The binder covers a largely helical surface of chloramphenicol phosphotransferase from Gloeocapsopsis dulcis, where acidic and basic side chains lie among aliphatic and aromatic ones, with loops and a strand completing the site.

Target sequence: MLIILNGVPNAGKTSVAKVIQAKIPNTVHLEVDALRNMYAWMPIEDAIHIALENAKSIIPNFLHRGMNVVIDYPLDPYWHSYLVNDLPEGIKVQTFTLRPRLDVVTKTRGEREISSELSERIRYLYATNMNDPSLGVFIDNSELTANETAGILLEEMGLDV

Starting sequence of the 72-residue minibinder: QKPINLLVAFAFINKLKGYLRPKGLITKVKNEEDLKKYSKLFFKSHPEWKPKIDVDDPEHLKFYWKQYNTPF

Computed backbone of the complex, before any changes:
């Protein structure tokens, strides 16, 4: 199946994706930033389009071989729709959005410093895109480790590991 | 020069992209001059935004270009 892990920056997507990959046999963690880093800077609408177009081309190759794919990337409803549309028939897709409380996600976590501008952007996203039901099942991971969060996702998918 | 309101800027860029995407114009915006051009086109259809957004101020235009290119 294809597992899409969405959330704003600092929501813990990558850490949770790594735990999912480690717990589910035959699972690929598709890192969109690795696809993005193959080419130089360009306007964001072009850069995201290329990265997600390439991701859509790669995902079926793994799924056809009986592998699962977990992809983590901050997606608005437009780019989420782009990613999930026109995938081959019979592909099961499950989207989760990590949505910790604002006071948790807008604070410095670990080594990452959150600027005033980024904090305001996260607040804006929480009032807009982070309320859109097209972004799948929303998970409040404010008080959860990456392992505990992954456990909830596996249960939601019916995968008791 | 008036300070830029962050929430107004975020909402403007979101609305501008929502206007440009269905028209196939979203990838035509390659630089600040294009952003200025297509913002003015947007203002013709959405005149309520024109008093809020000053794309003729070079510092404001630079900031809007940054927001246009923010991946969030």
């Amino acid at each position: 199946m294809l597992i899409i892990l969405n959330g704003v920056p600092n929501a813990g997507k990558t850490s949770v994706a790594k735990v999912i990959q480690a717990k589910i046999p035959n699972t690929v963690h598709l890192e969109v930033d690795a696809l993005r880093n193959m080419y130089a800077w360009m306007p964001i609408e072009d850069a995201i389009h290329i990265a997600l177009e390439n991701a859509k081309s790669i995902i079926p190759n793994f799924l056809h071989r009986g592998m699962n794919v977990v992809i983590d990337y901050p997606l608005d409803p437009y780019w989420h729709s782009y990613l999930v549309n026109d995938l081959p028939e019979g592909i099961k897709v499950q989207t989760f959005t990590l949505r910790p409380r604002l006071d948790v996600v807008t604070k410095t976590r670990g080594e990452r410093e959150i600027s005033s501008e980024l904090s305001e952007r996260i607040r804006y996203l929480y009032a807009t895109n982070m309320n859109d039901p097209s972004l799948g099942v929303f998970i409040d991971n404010s008080e959860l480790t990456a392992n505990e969060t992954a456990g909830i996702l596996l249960e939601e998918m019916g995968l008791d590991v | 020069q008036k300070p830029i309101n962050l929430l107004v800027a975020f909402a403007f860029i979101n609305k501008l992209k929502g206007y440009l995407r269905p028209k196939g114009l979203i990838t035509k915006v390659k630089n600040e001059e294009d952003l200025k051009k297509y913002s003015k086109l947007f203002f013709k259809s959405h005149p309520e935004w024109k008093p809020k957004i000053d794309v003729d101020d070079p510092e404001h235009l630079k900031f809007y270009w940054k927001q246009y290119n923010t991946p969030f």

The binder meets this surface through its first and fourth helices and the loop following each. All structures here are computed, and every effect on binding is a judgement of a modelled interface rather than a measurement. Each step alters the working design, the best binder so far, and is compared with it.

## Step 1: Phe63

With p.Phe63Tyr, predicted affinity worsens sharply. Phe63, in the binder's fourth helix, only grazes target Glu117, and the variant cannot be placed reliably on the target. So marginal a contact does not explain the cost of an added hydroxyl.

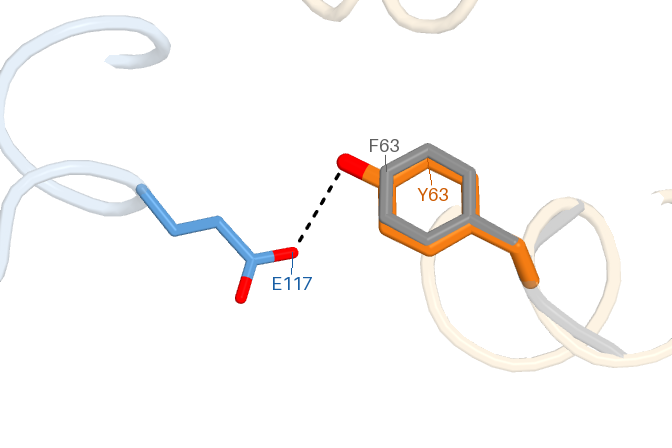
The p.Phe63Tyr substitution beside target Glu117, with the old side chain gray, the new one orange and target residues blue. Here and below, any dashes link polar atoms that lie close in one sampled model; the text counts only contacts that most of the models share.

## Step 2: Gln67

The computed affinity of p.Gln67Leu comes out far behind. In the fourth helix, Gln67 hydrogen-bonds to target Glu117 and Arg121. Leucine cannot form these bonds and may offer too little in exchange; its binding mode is uncertain.

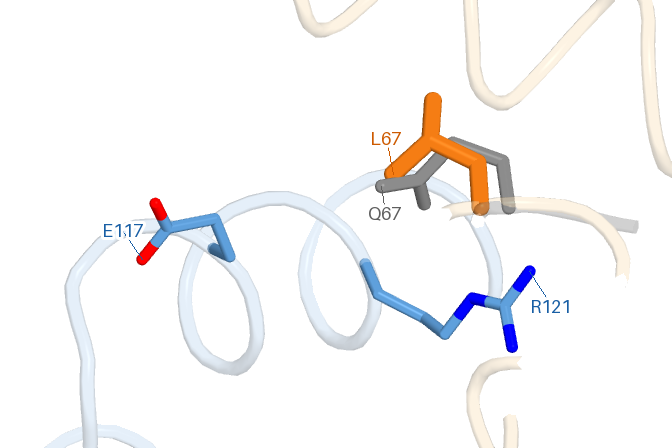
The p.Gln67Leu substitution with target Glu117 and Arg121.

## Step 3: Arg21 and Asn69

Should p.Arg21Gln/p.Asn69His be made, recognition is predicted to deteriorate severely. Arg21, in the first helix, forms a salt bridge with target Glu45 and rests against target Tyr78. Asn69, in the fourth, contacts target Trp41 and Ile44 and hydrogen-bonds to the latter's backbone. No dependable complex emerges, and either substitution could be responsible.

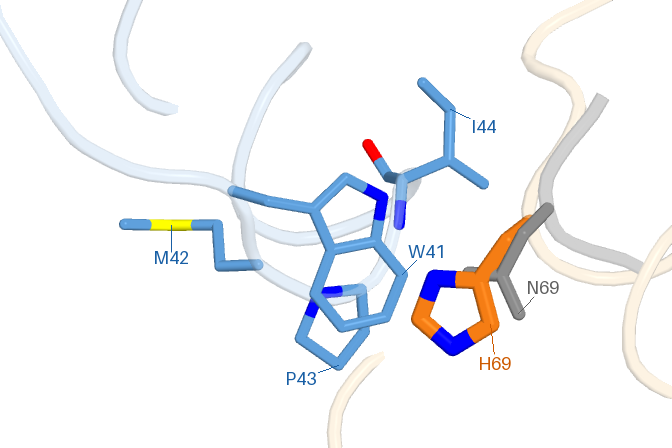
The p.Asn69His substitution, laid onto the earlier design's pose, with target Trp41, Met42, Pro43 and Ile44.

## Step 4: Asn69

The modelled affinity of p.Asn69Ile probably sinks far below that of the working design. Isoleucine lacks the amide that bonds to the backbone of target Ile44, and the variant has no convincing placement. The site may need a compact polar group.

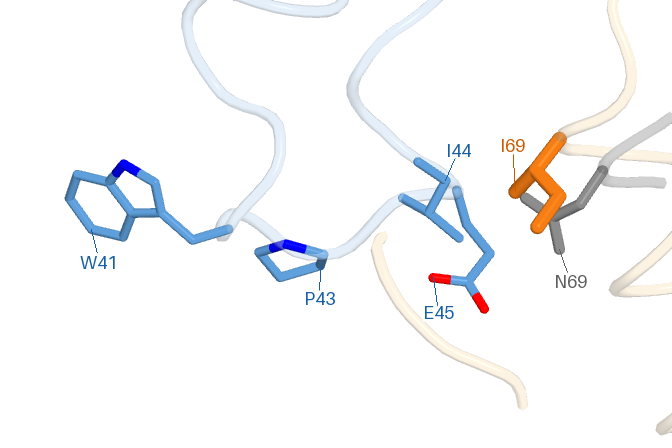
The p.Asn69Ile substitution with target Trp41, Pro43, Ile44 and Glu45.

## Step 5: Lys66

For p.Lys66Met, predicted affinity is much reduced. Lys66, in the fourth helix, forms a salt bridge with target Glu117. Methionine has similar reach but no charge, and the binder's position becomes uncertain, suggesting that the charge matters.

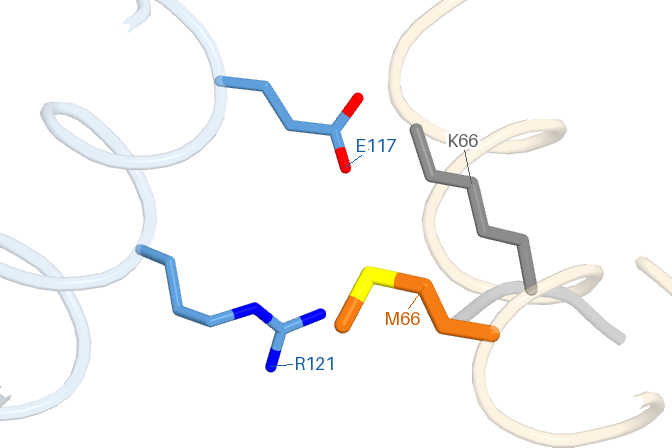
The p.Lys66Met substitution, laid onto the earlier design's pose, with target Glu117 and Arg121.

## Step 6: Phe10

Set against the working design, p.Phe10Trp comes out behind in computed affinity. From the first helix, Phe10 nestles among target Glu120, Arg121 and Tyr124. The larger indole may not fit there, although the modelled complex is too uncertain to show this.

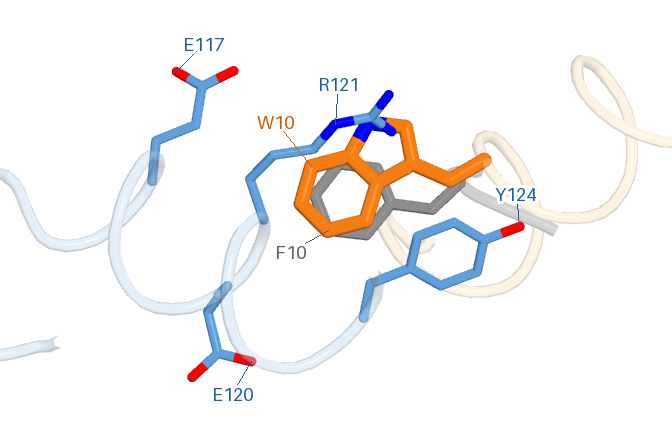
The p.Phe10Trp substitution with target Glu117, Glu120, Arg121 and Tyr124.

## Step 7: Leu7

If p.Leu7Met is made, recognition is expected to improve. Leu7, in the first helix, only brushes target Glu120 and Tyr124, whereas methionine settles against Tyr124. Its longer, flexible chain plausibly reaches the ring more easily. Met7 is carried forward.

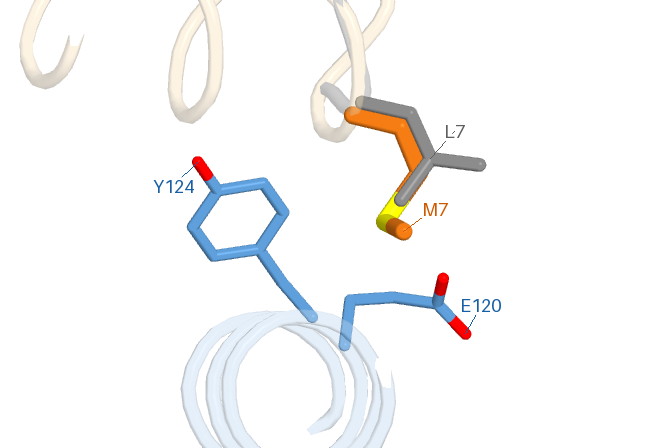
The p.Leu7Met substitution with target Glu120 and Tyr124.

## Step 8: Pro71

The predicted affinity of p.Pro71Gln probably falls below that of the working design. Pro71, in the binder's terminal loop, lies against target Ile44. Glutamine instead meets target Ile48 and Tyr73, hydrogen-bonding to the tyrosine, while binder Thr27 gains contact with target Glu45 and Asp46. These gains do not explain the decline; a polar group may be a poor substitute for a nonpolar ring here.

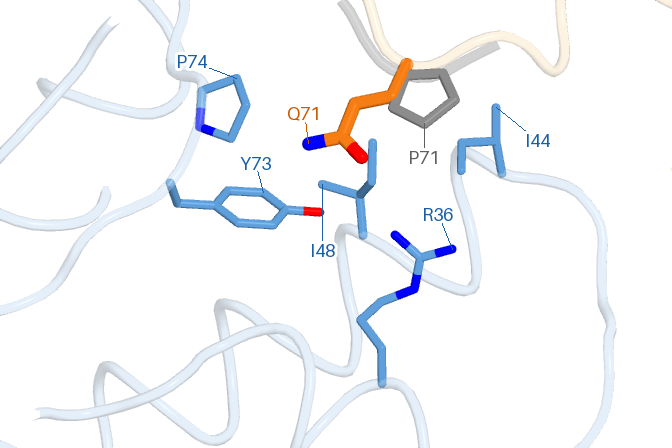
The p.Pro71Gln substitution with target Arg36, Ile44, Ile48, Tyr73 and Pro74.

## Step 9: Leu6

With p.Leu6Tyr, modelled affinity is roughly maintained. Leu6, in the first helix, touches target Glu120, and tyrosine extends this to target Glu117. Binder Phe63, Trp65 and Phe72 also pick up target Glu117, Trp41 and Leu75, respectively. The added contact brings no evident benefit, and Leu6 stays.

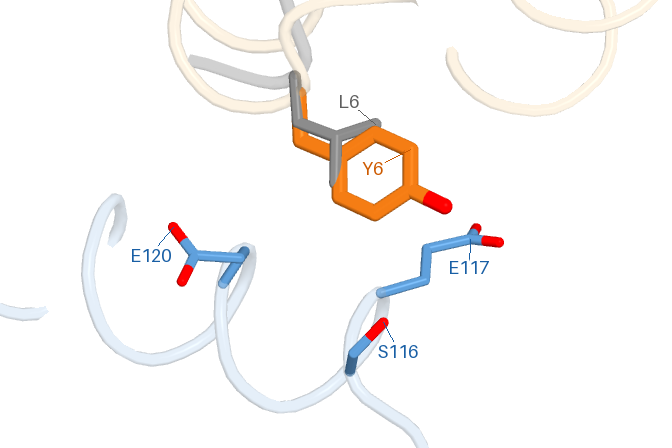
The p.Leu6Tyr substitution with target Ser116, Glu117 and Glu120.

## Step 10: Gln67

The computed affinity of p.Gln67Asp comes out about even. A salt bridge with target Arg121 replaces glutamine's hydrogen bonds to target Glu117 and Arg121. Unlike leucine, aspartate still engages the arginine's charge, which may offset the loss. Gln67 is retained.

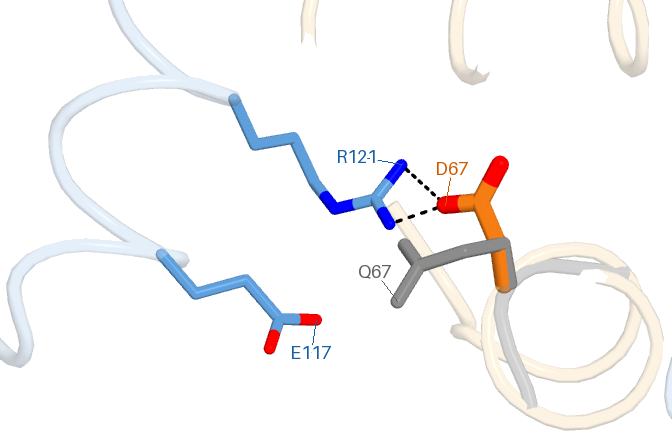
The p.Gln67Asp substitution with target Glu117 and Arg121.

## Step 11: Asn14 and Pro71

Should p.Asn14Phe/p.Pro71Gln be made, predicted recognition deteriorates greatly. In the first helix, Phe14 presses against target Tyr124, which Asn14 only skims. Gln71 hydrogen-bonds to target Arg36 and Tyr73 and contacts target Ile44 and Ile48. Binder Thr27 gains target Glu45, while binder Trp65 loses target Pro43. The decline exceeds that with Gln71 alone, casting suspicion on Phe14, which is not tested separately.

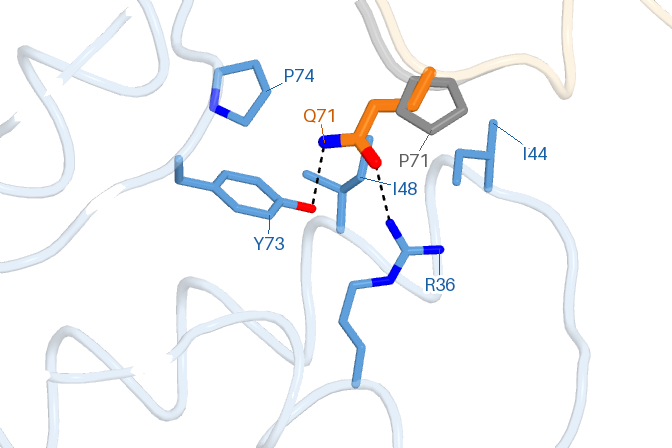
The p.Pro71Gln substitution with target Arg36, Ile44, Ile48, Tyr73 and Pro74.

## Step 12: Phe63

Now combined with Met7, p.Phe63Tyr probably drops far below the working design in modelled affinity. This time the tyrosine hydrogen-bonds to target Glu117, and binder Thr27 gains contact with target Glu45. The contacts leave the loss unexplained, but it agrees with step 1.

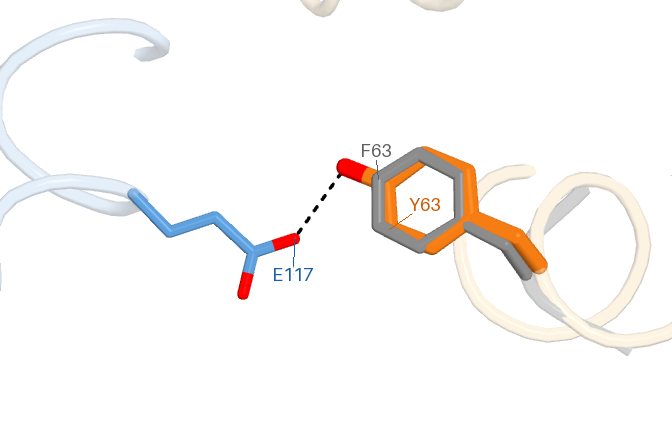
The p.Phe63Tyr substitution with target Glu117.

## Step 13: Thr27

For p.Thr27Ser, predicted affinity improves. In the loop after the first helix, threonine and serine alike make only glancing contact with target Asp46. The interface offers no explanation, though removing a methyl group might ease the loop's conformation. Ser27 joins the working design.

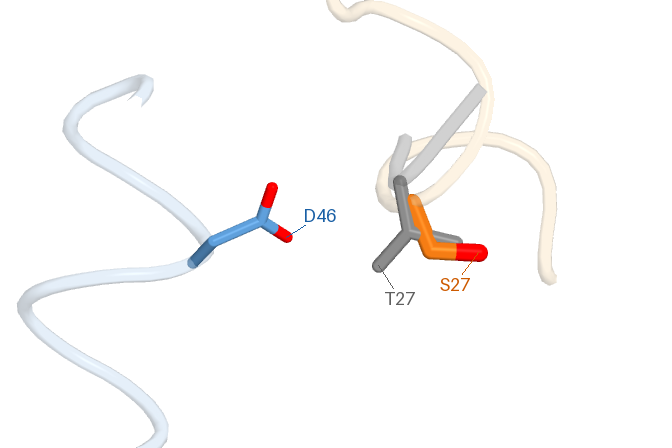
The p.Thr27Ser substitution with target Asp46.

## Step 14: Asn69

In computed affinity, p.Asn69Tyr comes out far behind. A bulky ring replaces the amide that sits against target Trp41 and Ile44, and no trustworthy arrangement is found. Together with the isoleucine and histidine variants, this suggests that asparagine's size and backbone hydrogen bond are hard to replace.

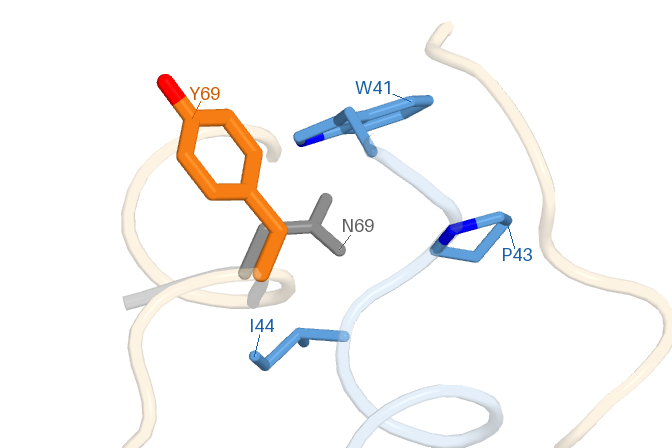
The p.Asn69Tyr substitution with target Trp41, Pro43 and Ile44.

## Step 15: Tyr68 and Pro71

If p.Tyr68Phe/p.Pro71Phe is made, recognition is expected to continue essentially unaltered. Phe68, in the fourth helix, preserves tyrosine's contact with target Glu45. Phe71 keeps target Ile44 and spreads onto Ile48, Tyr73 and Pro74. This largely nonpolar patch may accept a ring more readily than glutamine, though the two effects could cancel. Neither substitution is kept.

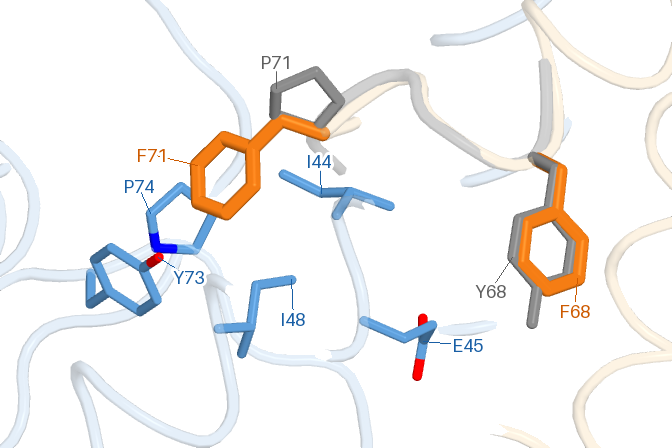
The p.Tyr68Phe/p.Pro71Phe substitutions with target Ile44, Glu45, Ile48, Tyr73 and Pro74.

## Step 16: Leu6 and Lys30

The predicted affinity of p.Leu6Phe/p.Lys30Arg probably sinks below that of the working design. Phe6 contacts target Glu117 as well as Glu120, as tyrosine did. In the loop after the first helix, Arg30 preserves lysine's salt bridge with target Asp46. The contacts reveal neither the cause nor which substitution is at fault.

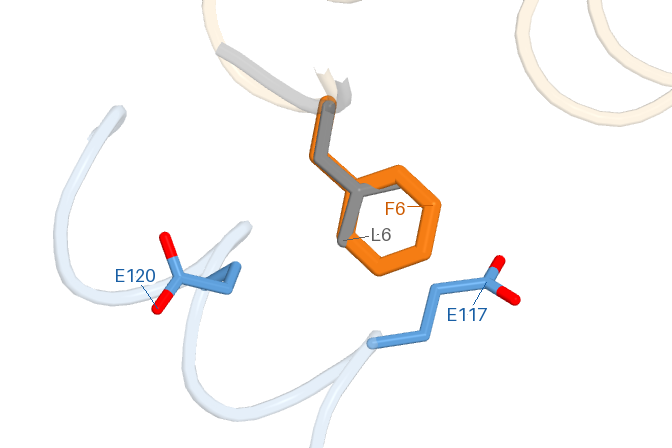
The p.Leu6Phe substitution with target Glu117 and Glu120.

## Step 17: Gln67 and Thr70

With p.Gln67Trp/p.Thr70Ile, modelled affinity improves. Trp67 trades glutamine's hydrogen bonds for packing against target Glu117, Leu118 and Arg121. In the terminal loop, Thr70 rests on target Arg121, whereas Ile70 only grazes target Ile44. Binder Leu6 also reaches target Glu117. A broad indole can lie along an arginine in a way that leucine cannot, which may explain the gain, but neither substitution is isolated. Both are kept.

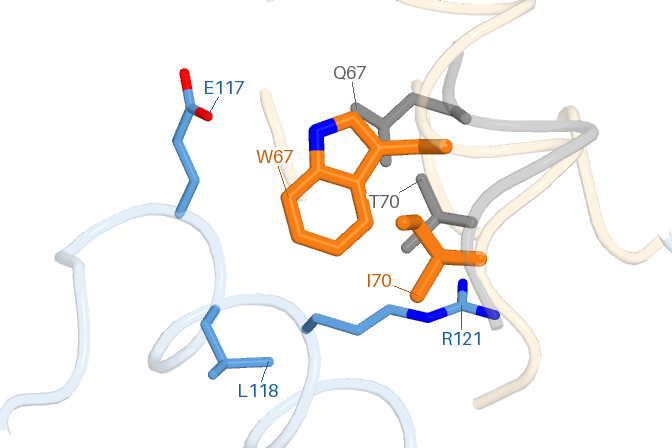
The p.Gln67Trp/p.Thr70Ile substitutions with target Glu117, Leu118 and Arg121.

## What the target asks of a binder

The best design carries p.Leu7Met/p.Thr27Ser/p.Gln67Trp/p.Thr70Ile. It is predicted to bind far better than the starting design, with a confidently modelled interface.

Final sequence: QKPINLMVAFAFINKLKGYLRPKGLISKVKNEEDLKKYSKLFFKSHPEWKPKIDVDDPEHLKFYWKWYNIPF

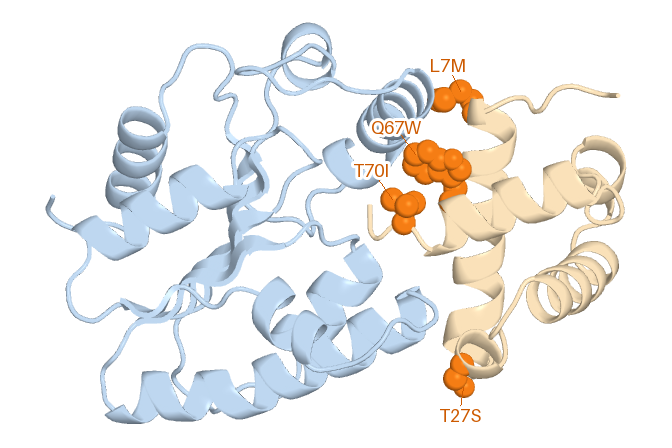
The final complex, with the target pale blue, the binder pale orange and side chains that differ from the start as orange spheres.

Along the target's helical stretch from Glu117 to Leu125, the predictions favor nonpolar side chains of suitable shape: binder Met7 against Tyr124, Phe10 among Glu120, Arg121 and Tyr124, and Trp67, accompanied by Ile70, over Leu118 and Arg121. Binder Asn14 hydrogen-bonds to target Tyr124, and the unvaried Phe72 contacts target Pro9, Pro74, Leu118 and Leu125.

The target's acidic groups are met by positive charge in the model. Binder Lys66 pairs with Glu117, Lys17 and Arg21 with Glu45, Arg21 also with Asp76, and Lys30 with Asp46, although only Lys66 is tested alone. Around target Ile44, the predictions favor binder Asn69 for its backbone hydrogen bond and a nonpolar ring at position 71, with serine preferred to threonine at position 27 near target Asp46.

They disfavor replacing binder Asn69, neutralizing Lys66, enlarging Phe10 to tryptophan, or introducing Tyr63, Leu67 or Gln71. Extra contacts alone are a poor guide on this surface, since several variants gain them without any rise in predicted affinity.